The target is the MJ1316 RNA cyclic group end recognition domain-containing protein from unclassified Euryarchaeota.

Target sequence: MRGTMRRTAREVLNGLRWGGEDRLPLATLWYRDRARPEGVRVIRGSEITGLERRYFTTVSGRLPYYKIERIECAGEVVFDR

Starting binder sequence: DIEEIIEEIEAQIEAVEREVPADDEFNRQEFRDEKRAFREWRREYYELEENGPELLSEEEFEERLARVERVLATILADLKNLLEDIRDLKAEQ

This is the structural model for those sequences.
């Protein structure tokens, strides 16, 4: 019974954008980045320009969903690995 | 233990190779990038182990080992997450 018991990062982001009023701009994403000492960088939901099947987009390009470690929306954790 | 992380990465690479769809060009490129990073950092580890004690202070050697371990751990996490996302996409189809 996979999928129905745990939402993927992609499903969470789409839920925030399309699941009522658009709450994606209120989201904060922790995104894996080896160049950073802490290993992650912050992407704000307002920076997201598209949510595709295999990747999401920002002005800087295409980013894979699998590197998202954590998503918070309005201070609540809505995705964590 | 860095050697254990390397073994886990190798196992994850085999799993991703078996499961990544041939037509998923985006994730296949991401996978190639992860494999390249692994090969580079695995080499860094073995070179550090071979030459580091002779050329580096104990503090520098330990700092470099810690960095290698941290980077390899992120590669392992990325590969596990990639495999999970591949499996989830396949289940949706």
């Amino acid at each position: 019974m996979r999928g129905t018991m745990r939402r993927t990062a992609r499903e969470v982001l789409n839920g925030l954008r399309w699941g009522g009023e658009d709450r994606l701009p209120l989201a904060t994403l922790w995104y894996r980045d080896r160049a950073r000492p802490e290993g992650v960088r912050v992407i704000r939901g307002s920076e997201i320009t598209g949510l595709e099947r295999r990747y999401f987009t920002t002005v800087s390009g295409r980013l894979p969903y699998y590197k998202i470690e954590r998503i918070e929306c309005a201070g609540e954790v809505v995705f964590d690995r | 233990d860095i050697e254990e992380i390397i073994e886990e990465i190798e196992a994850q690479i085999e799993a991703v190779e078996r499961e990544v769809p041939a037509d998923d060009e985006f994730n296949r490129q991401e996978f190639r990038d992860e494999k390249r990073a692994f090969r580079e950092w695995r080499r860094e580890y073995y070179e550090l182990e071979e030459n580091g004690p002779e050329l580096l202070s104990e503090e520098e050697f330990e700092e470099r080992l810690a960095r290698v371990e941290r980077v390899l751990a992120t590669i392992l996490a990325d590969l596990k997450n990639l495999l999970e996302d591949i499996r989830d996409l396949k289940a949706e189809q």

All structures and outcomes here are computed predictions, and none has been tested experimentally.

## Variant 1: D78H + Q93E

The starting binder is the first reference. Its D78, on helix 3, forms salt bridges with target R32 and R34 and lies against Y66, while its terminal Q93 grazes target R53. With these changes, predicted affinity falls sharply. The model cannot place the variant reliably. Losing the charge between two arginines is the likelier cause, though neither change is tested alone.

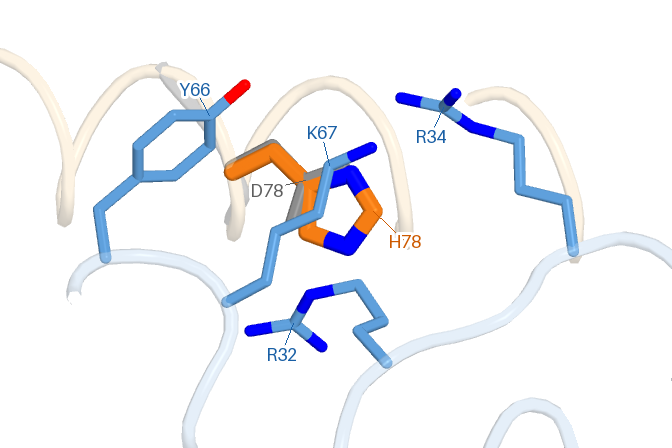
D78H overlaid on the reference pose near target R32, R34, Y66 and K67, with the old side chain gray, the new one orange and target residues blue. Throughout, dashed lines are the polar contacts of just the one model drawn; the text goes by what most predictions agree on, which may be fewer bonds.

## Variant 2: L89K

Binder L89, late in helix 3, rests against target R53 and R54 and makes a backbone hydrogen bond to R53. The predicted binding outlook for L89K is strongly negative. No dependable pose emerges, probably because lysine brings positive charge up to two arginines.

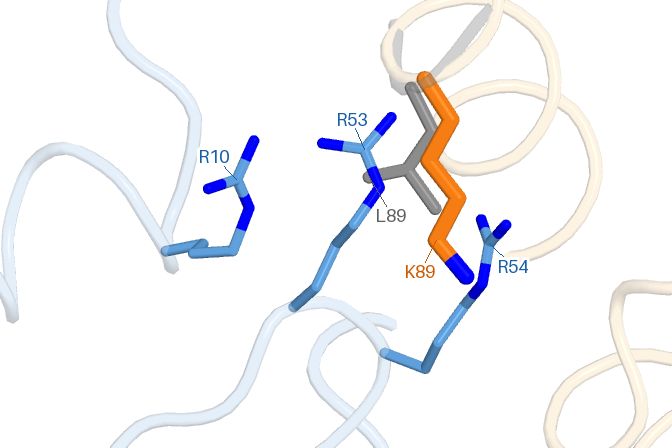
L89K overlaid on the reference pose near target R10, R53 and R54.

## Variant 3: F26Y

Binder F26, on helix 2, nestles among target R54, Y55, R62, L63 and P64. F26Y is predicted to perform worse than the reference. Tyrosine keeps all these neighbors except L63, and binder T74 gains contact with target R32. The site may accommodate the extra hydroxyl poorly.

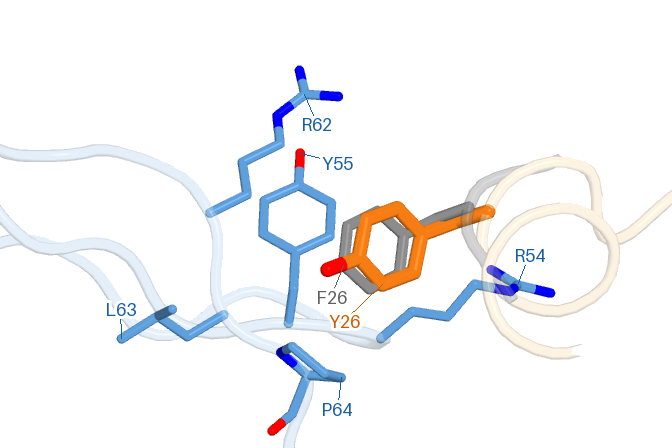
F26Y among target R54, Y55, R62, L63 and P64.

## Variant 4: F26T

Threonine replaces the same binder ring in the target's R54, Y55 and P64 patch. Predicted binding strength is far lower than for the reference. The binder's placement becomes uncertain, plausibly because a short, polar side chain cannot cover the surface that phenylalanine does.

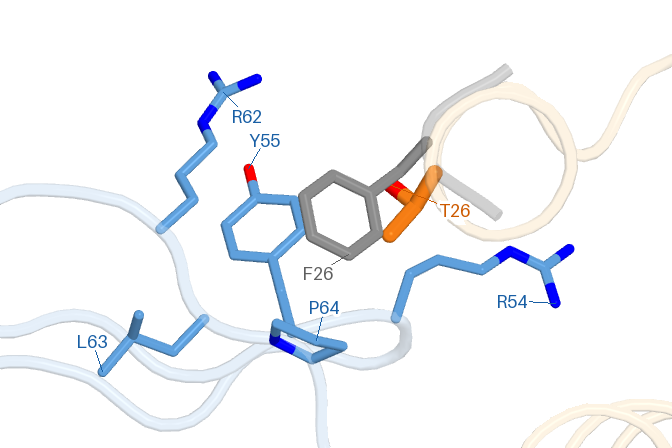
F26T overlaid on the reference pose near target R54, Y55 and P64.

## Variant 5: Q93N

This change shortens the binder's last residue, which only brushes target R53. With Q93N, predicted binding is essentially preserved, and the reference stays. Asparagine makes the same glancing contact, while binder T74 settles against target R34. The terminal side chain seems to contribute little.

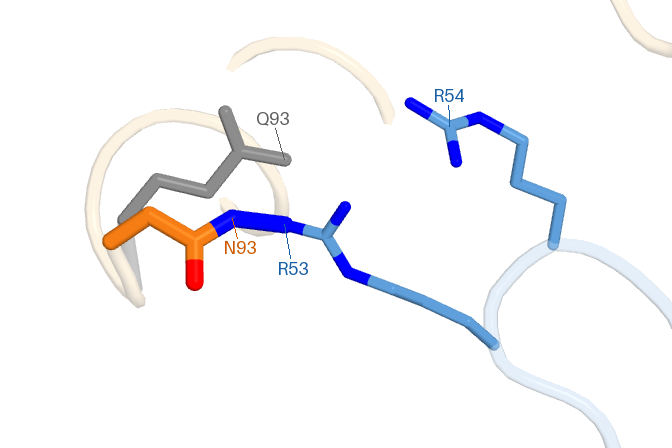
Q93N near target R53 and R54.

## Variant 6: F26W + D85K

Binder F26 fills the patch around target Y55. Binder D85, on helix 3, lies against target Y66, hydrogen-bonds to its backbone and forms a salt bridge with R81. The variant is expected to bind far more weakly than the reference. It has no reliable pose. Tryptophan may be too large, lysine may repel target R81, or both.

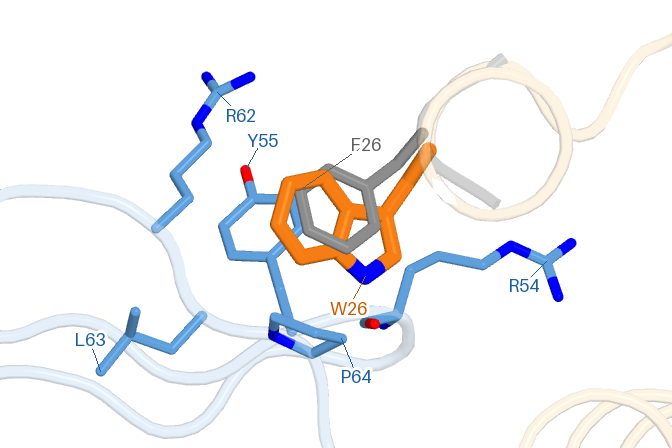
F26W overlaid on the reference pose near target R54, Y55 and P64.

## Variant 7: L82W

Binder L82, on helix 3, leans on target Y66. With L82W, predicted affinity drops steeply. The model finds no convincing arrangement, which suggests too little room beside Y66 for a double ring.

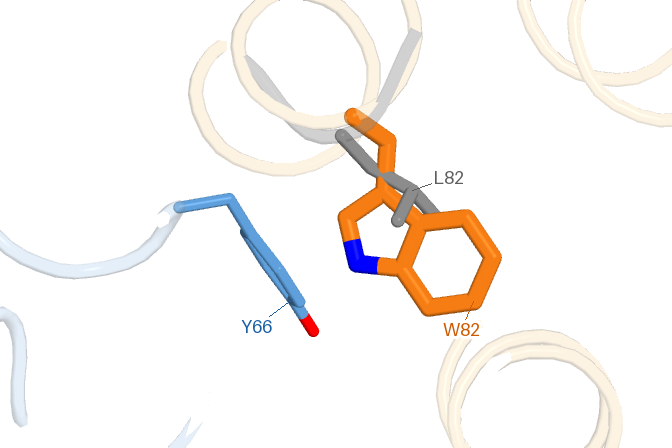
L82W overlaid on the reference pose beside target Y66.

## Variant 8: D85R

This change reverses the charge of binder D85, the partner of target Y66 and R81. The computed binding outlook is strongly negative. No trustworthy pose results. Arginine cannot mimic the carboxylate's hydrogen bond to the backbone, and it probably repels target R81.

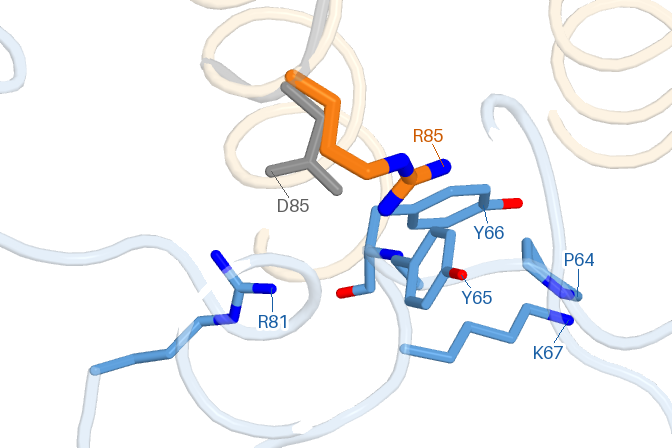
D85R overlaid on the reference pose near target Y66, K67 and R81.

## Variant 9: T74V + L89W

On helix 3, binder T74 hydrogen-bonds to target R34, and binder L89 lies along target R53 and R54. The variant is predicted to perform better than the reference and takes its place.

V74 now rests against target R34, as does binder V71, and W89 contacts R53 and R54. Binder D23 gains a salt bridge to R54 and N27 a hydrogen bond to its backbone, while binder E30 loses its hydrogen bond to target Y66. Arginine offers a greasy stem and a flat, charged tip, which could suit valine and tryptophan respectively. Neither change can be credited alone.

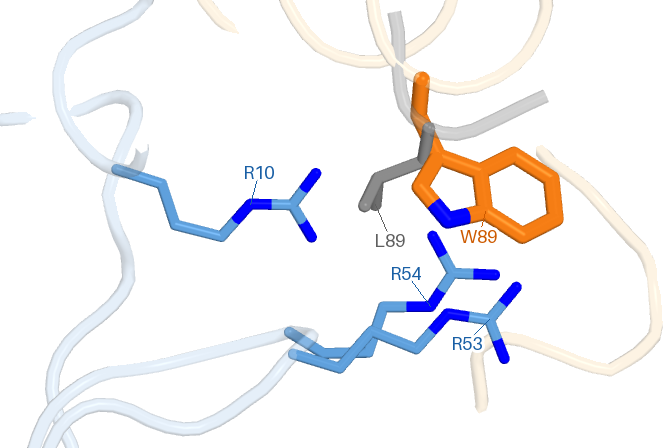
L89W near target R10, R53 and R54.

## Variant 10: F26L + V74I

Binder F26 spans target R54, Y55 and R62 through P64, while binder V74 touches target R34. Predicted binding strength is far below that of the reference. L26 reaches only R54 and Y55, and the new bonds from binder D23 and N27 disappear. I74 keeps R34 and adds target G39. Poorer coverage by leucine is a plausible cause, but isoleucine may share responsibility.

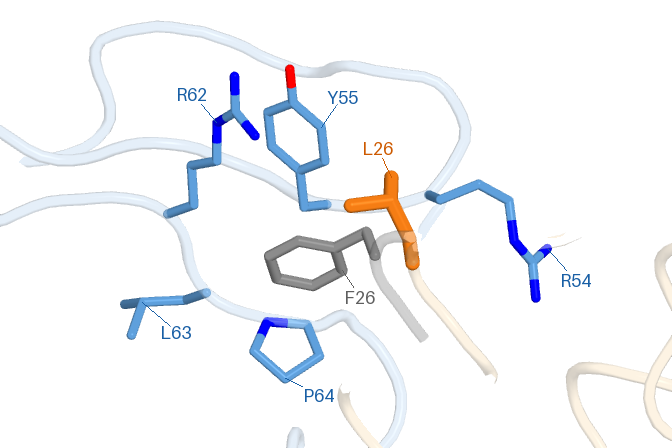
F26L among target R54, Y55, R62, L63 and P64.

## Variant 11: R67F

Binder R67, on helix 3, has no lasting contact with the target. With R67F, predicted binding is enhanced, and this variant becomes the reference. Phenylalanine makes no steady contact either, so contacts do not explain the gain. Removing a positive charge might help against so basic a surface.

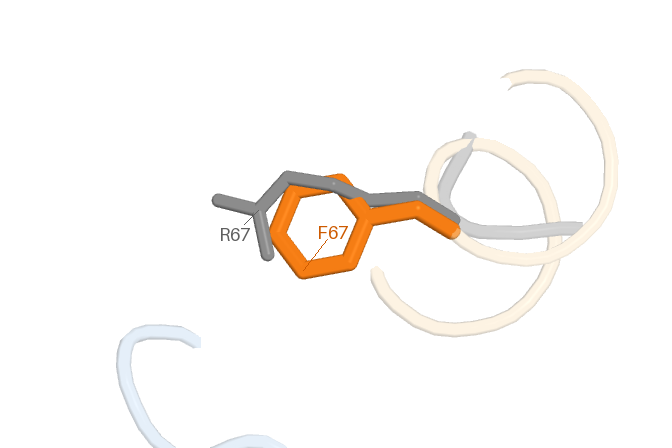
R67F, with no target residue close enough to draw.

## Variant 12: F26E + E34K

Both changes fall on helix 2. Binder F26 covers the target's Y55 patch, and binder E34 forms salt bridges with target R34 and K67 and hydrogen-bonds to Y66. The variant is expected to bind much more weakly than the reference. Its position is unresolved. Either losing the ring or facing two basic residues with lysine could account for this.

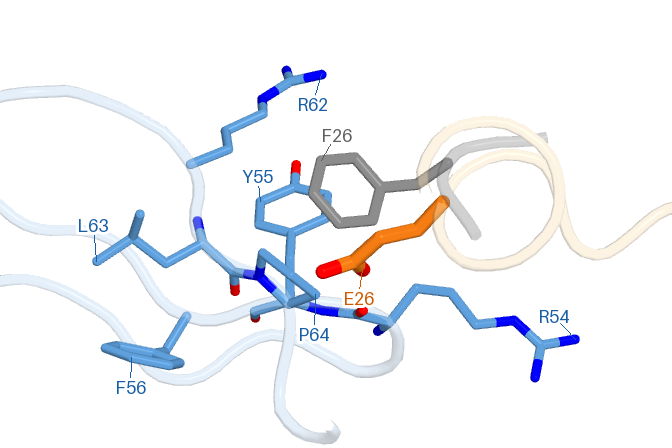
F26E overlaid on the reference pose near target R54, Y55 and P64.

## Variant 13: F26A

Alanine trims binder F26, with its contacts around target Y55 and P64, to a methyl group. Predicted affinity falls a long way. The model cannot settle on a pose. Since alanine adds neither charge nor bulk, the ring itself appears to be an anchor.

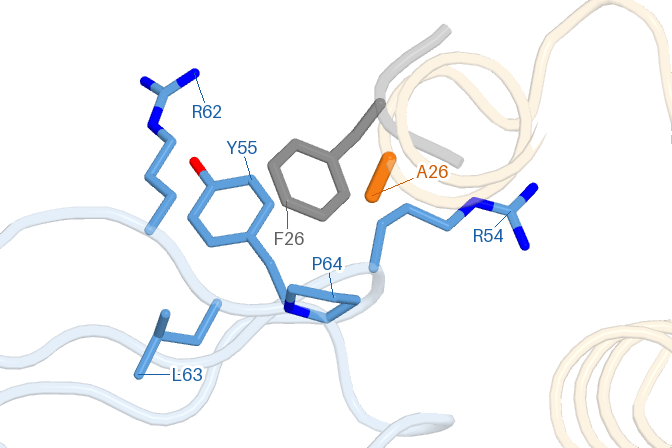
F26A overlaid on the reference pose near target R54, Y55 and P64.

## Variant 14: N27G

Binder N27, on helix 2, hydrogen-bonds to the backbone of target R54. The predicted binding outlook for N27G is positive, and it becomes the reference.

Glycine only skims R54, but contacts shift elsewhere. Binder E30 regains its hydrogen bond to target Y66, binder N81 gains one to target R32, and binder D85 moves against R54. Binder D23 loses its salt bridge to R54, D24 its snug contact there, and F26 its contact with target L63. Removing the side chain may let the helices seat better overall.

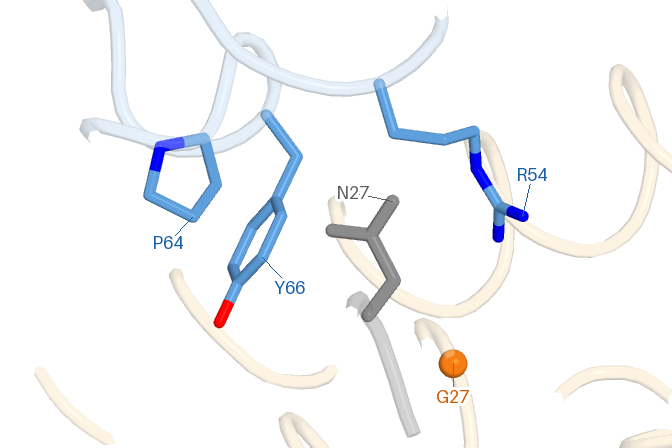
N27G near target R54, P64 and Y66.

## Variant 15: N81E

Binder N81, on helix 3, hydrogen-bonds to target R32 and touches Y66 and R81. N81E is predicted to perform worse than the reference. Glutamate forms a salt bridge with target R81 but gives up the R32 bond. Binder E84 loses its own bridge to R81, and D85 no longer lies against target R54. The new acid seems to compete for an arginine that is already paired.

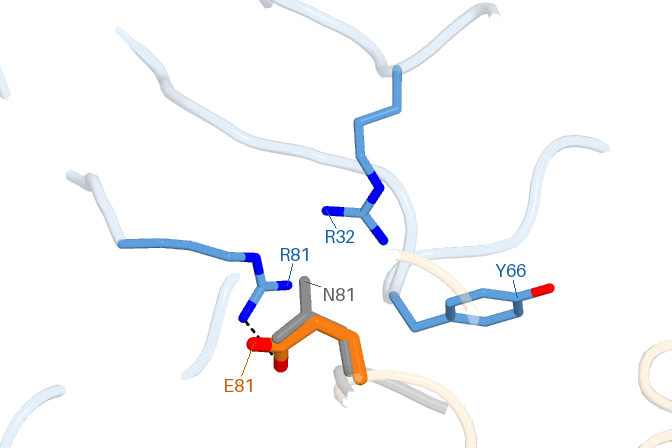
N81E among target R32, Y66 and R81.

## Variant 16: E34Y + D78W

Binder E34 pairs with target R34 and K67, while binder D78 pairs with target R32 and R34 and touches Y66 and K67. Predicted binding strength is far lower than for the reference. No credible pose remains. Together, the changes strip both acids from this basic cluster and probably crowd it.

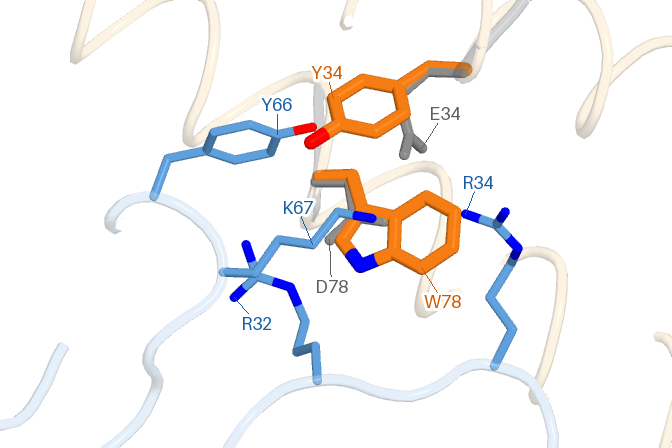
D78W and E34Y overlaid on the reference pose near target R32, R34, Y66 and K67.

## Variant 17: E34R

Here binder E34, the partner of target R34 and K67, changes alone. With E34R, predicted binding is greatly diminished. The binder cannot be placed with confidence, likely because two attractions turn into repulsions.

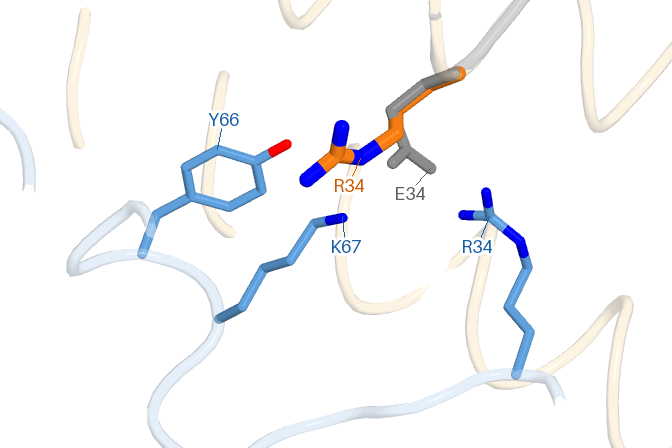
E34R overlaid on the reference pose near target R34, Y66 and K67.

## Variant 18: D85W

In the current reference, binder D85 lies against target R54 and forms a salt bridge with it. D85W is expected to bind far more weakly. Tryptophan touches target R54, P64 and Y66, and binder E30 and E34 gain hydrogen bonds to target Y55 and Y66, respectively. However, the salt bridge is gone, and binder F26 loses target P64. As with the lysine and arginine variants, losing the small acid may be what matters.

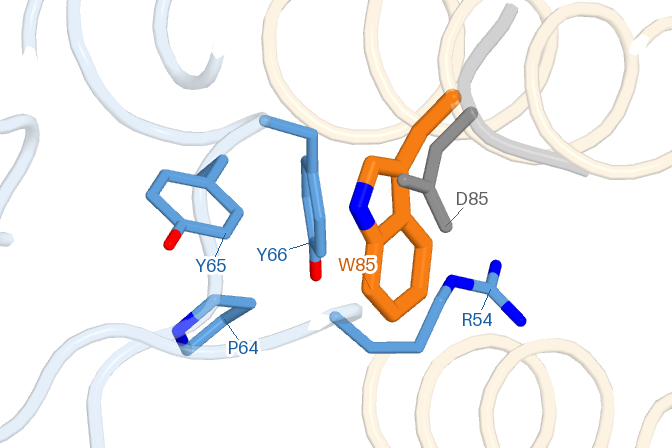
D85W near target R54, P64, Y65 and Y66.

## Variant 19: V74I + N81G

Binder V74 rests on target R32 and R34, and binder N81 bonds to R32 and touches target Y66 and R81. With these changes, predicted affinity falls sharply. The binder adopts a different pose, with I74 against target K67 and the G81 backbone hydrogen-bonded to target R34. Either added bulk or the lost amide could dislodge helix 3.

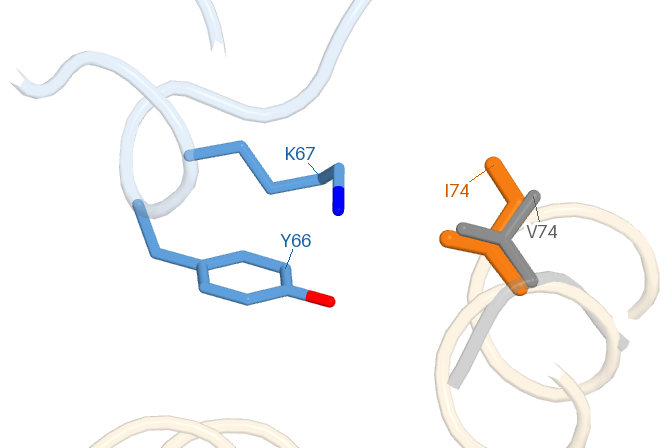
V74I near target Y66 and K67, with the old binder overlaid on the new pose.

## What this target wants

The best design is variant 14, which carries N27G + R67F + T74V + L89W. It has a confidently modelled interface and is predicted to bind far better than the starting binder.

Final binder sequence: DIEEIIEEIEAQIEAVEREVPADDEFGRQEFRDEKRAFREWRREYYELEENGPELLSEEEFEERLAFVERVLAVILADLKNLLEDIRDWKAEQ

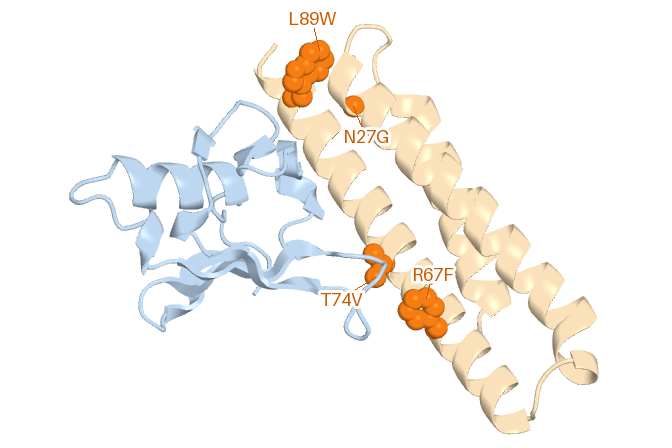
The final complex, with the target pale blue, the binder pale orange and side chains that differ from the start as orange spheres.

The predictions favor meeting this arginine-rich surface with well-placed acids. Binder E34 pairs with target R34 and K67, D78 with R32 and R34, and D85 with R54. Binder D24, E84 and E92 add further salt bridges, though they are never varied.

Among the uncharged positions, the predictions favor binder F26 against target R54, Y55 and P64, where every variant with a substitute fares worse. They also favor binder N81 and L82 beside target Y66, glycine at 27, and V74 together with W89 against target arginines. F67 helps without a steady contact.

The changes to avoid are positive charges at binder positions 34, 85 and 89, tryptophan at 82 or 85, and an extra acid at 81. Added contacts alone are a poor guide, since they can displace ones already in place.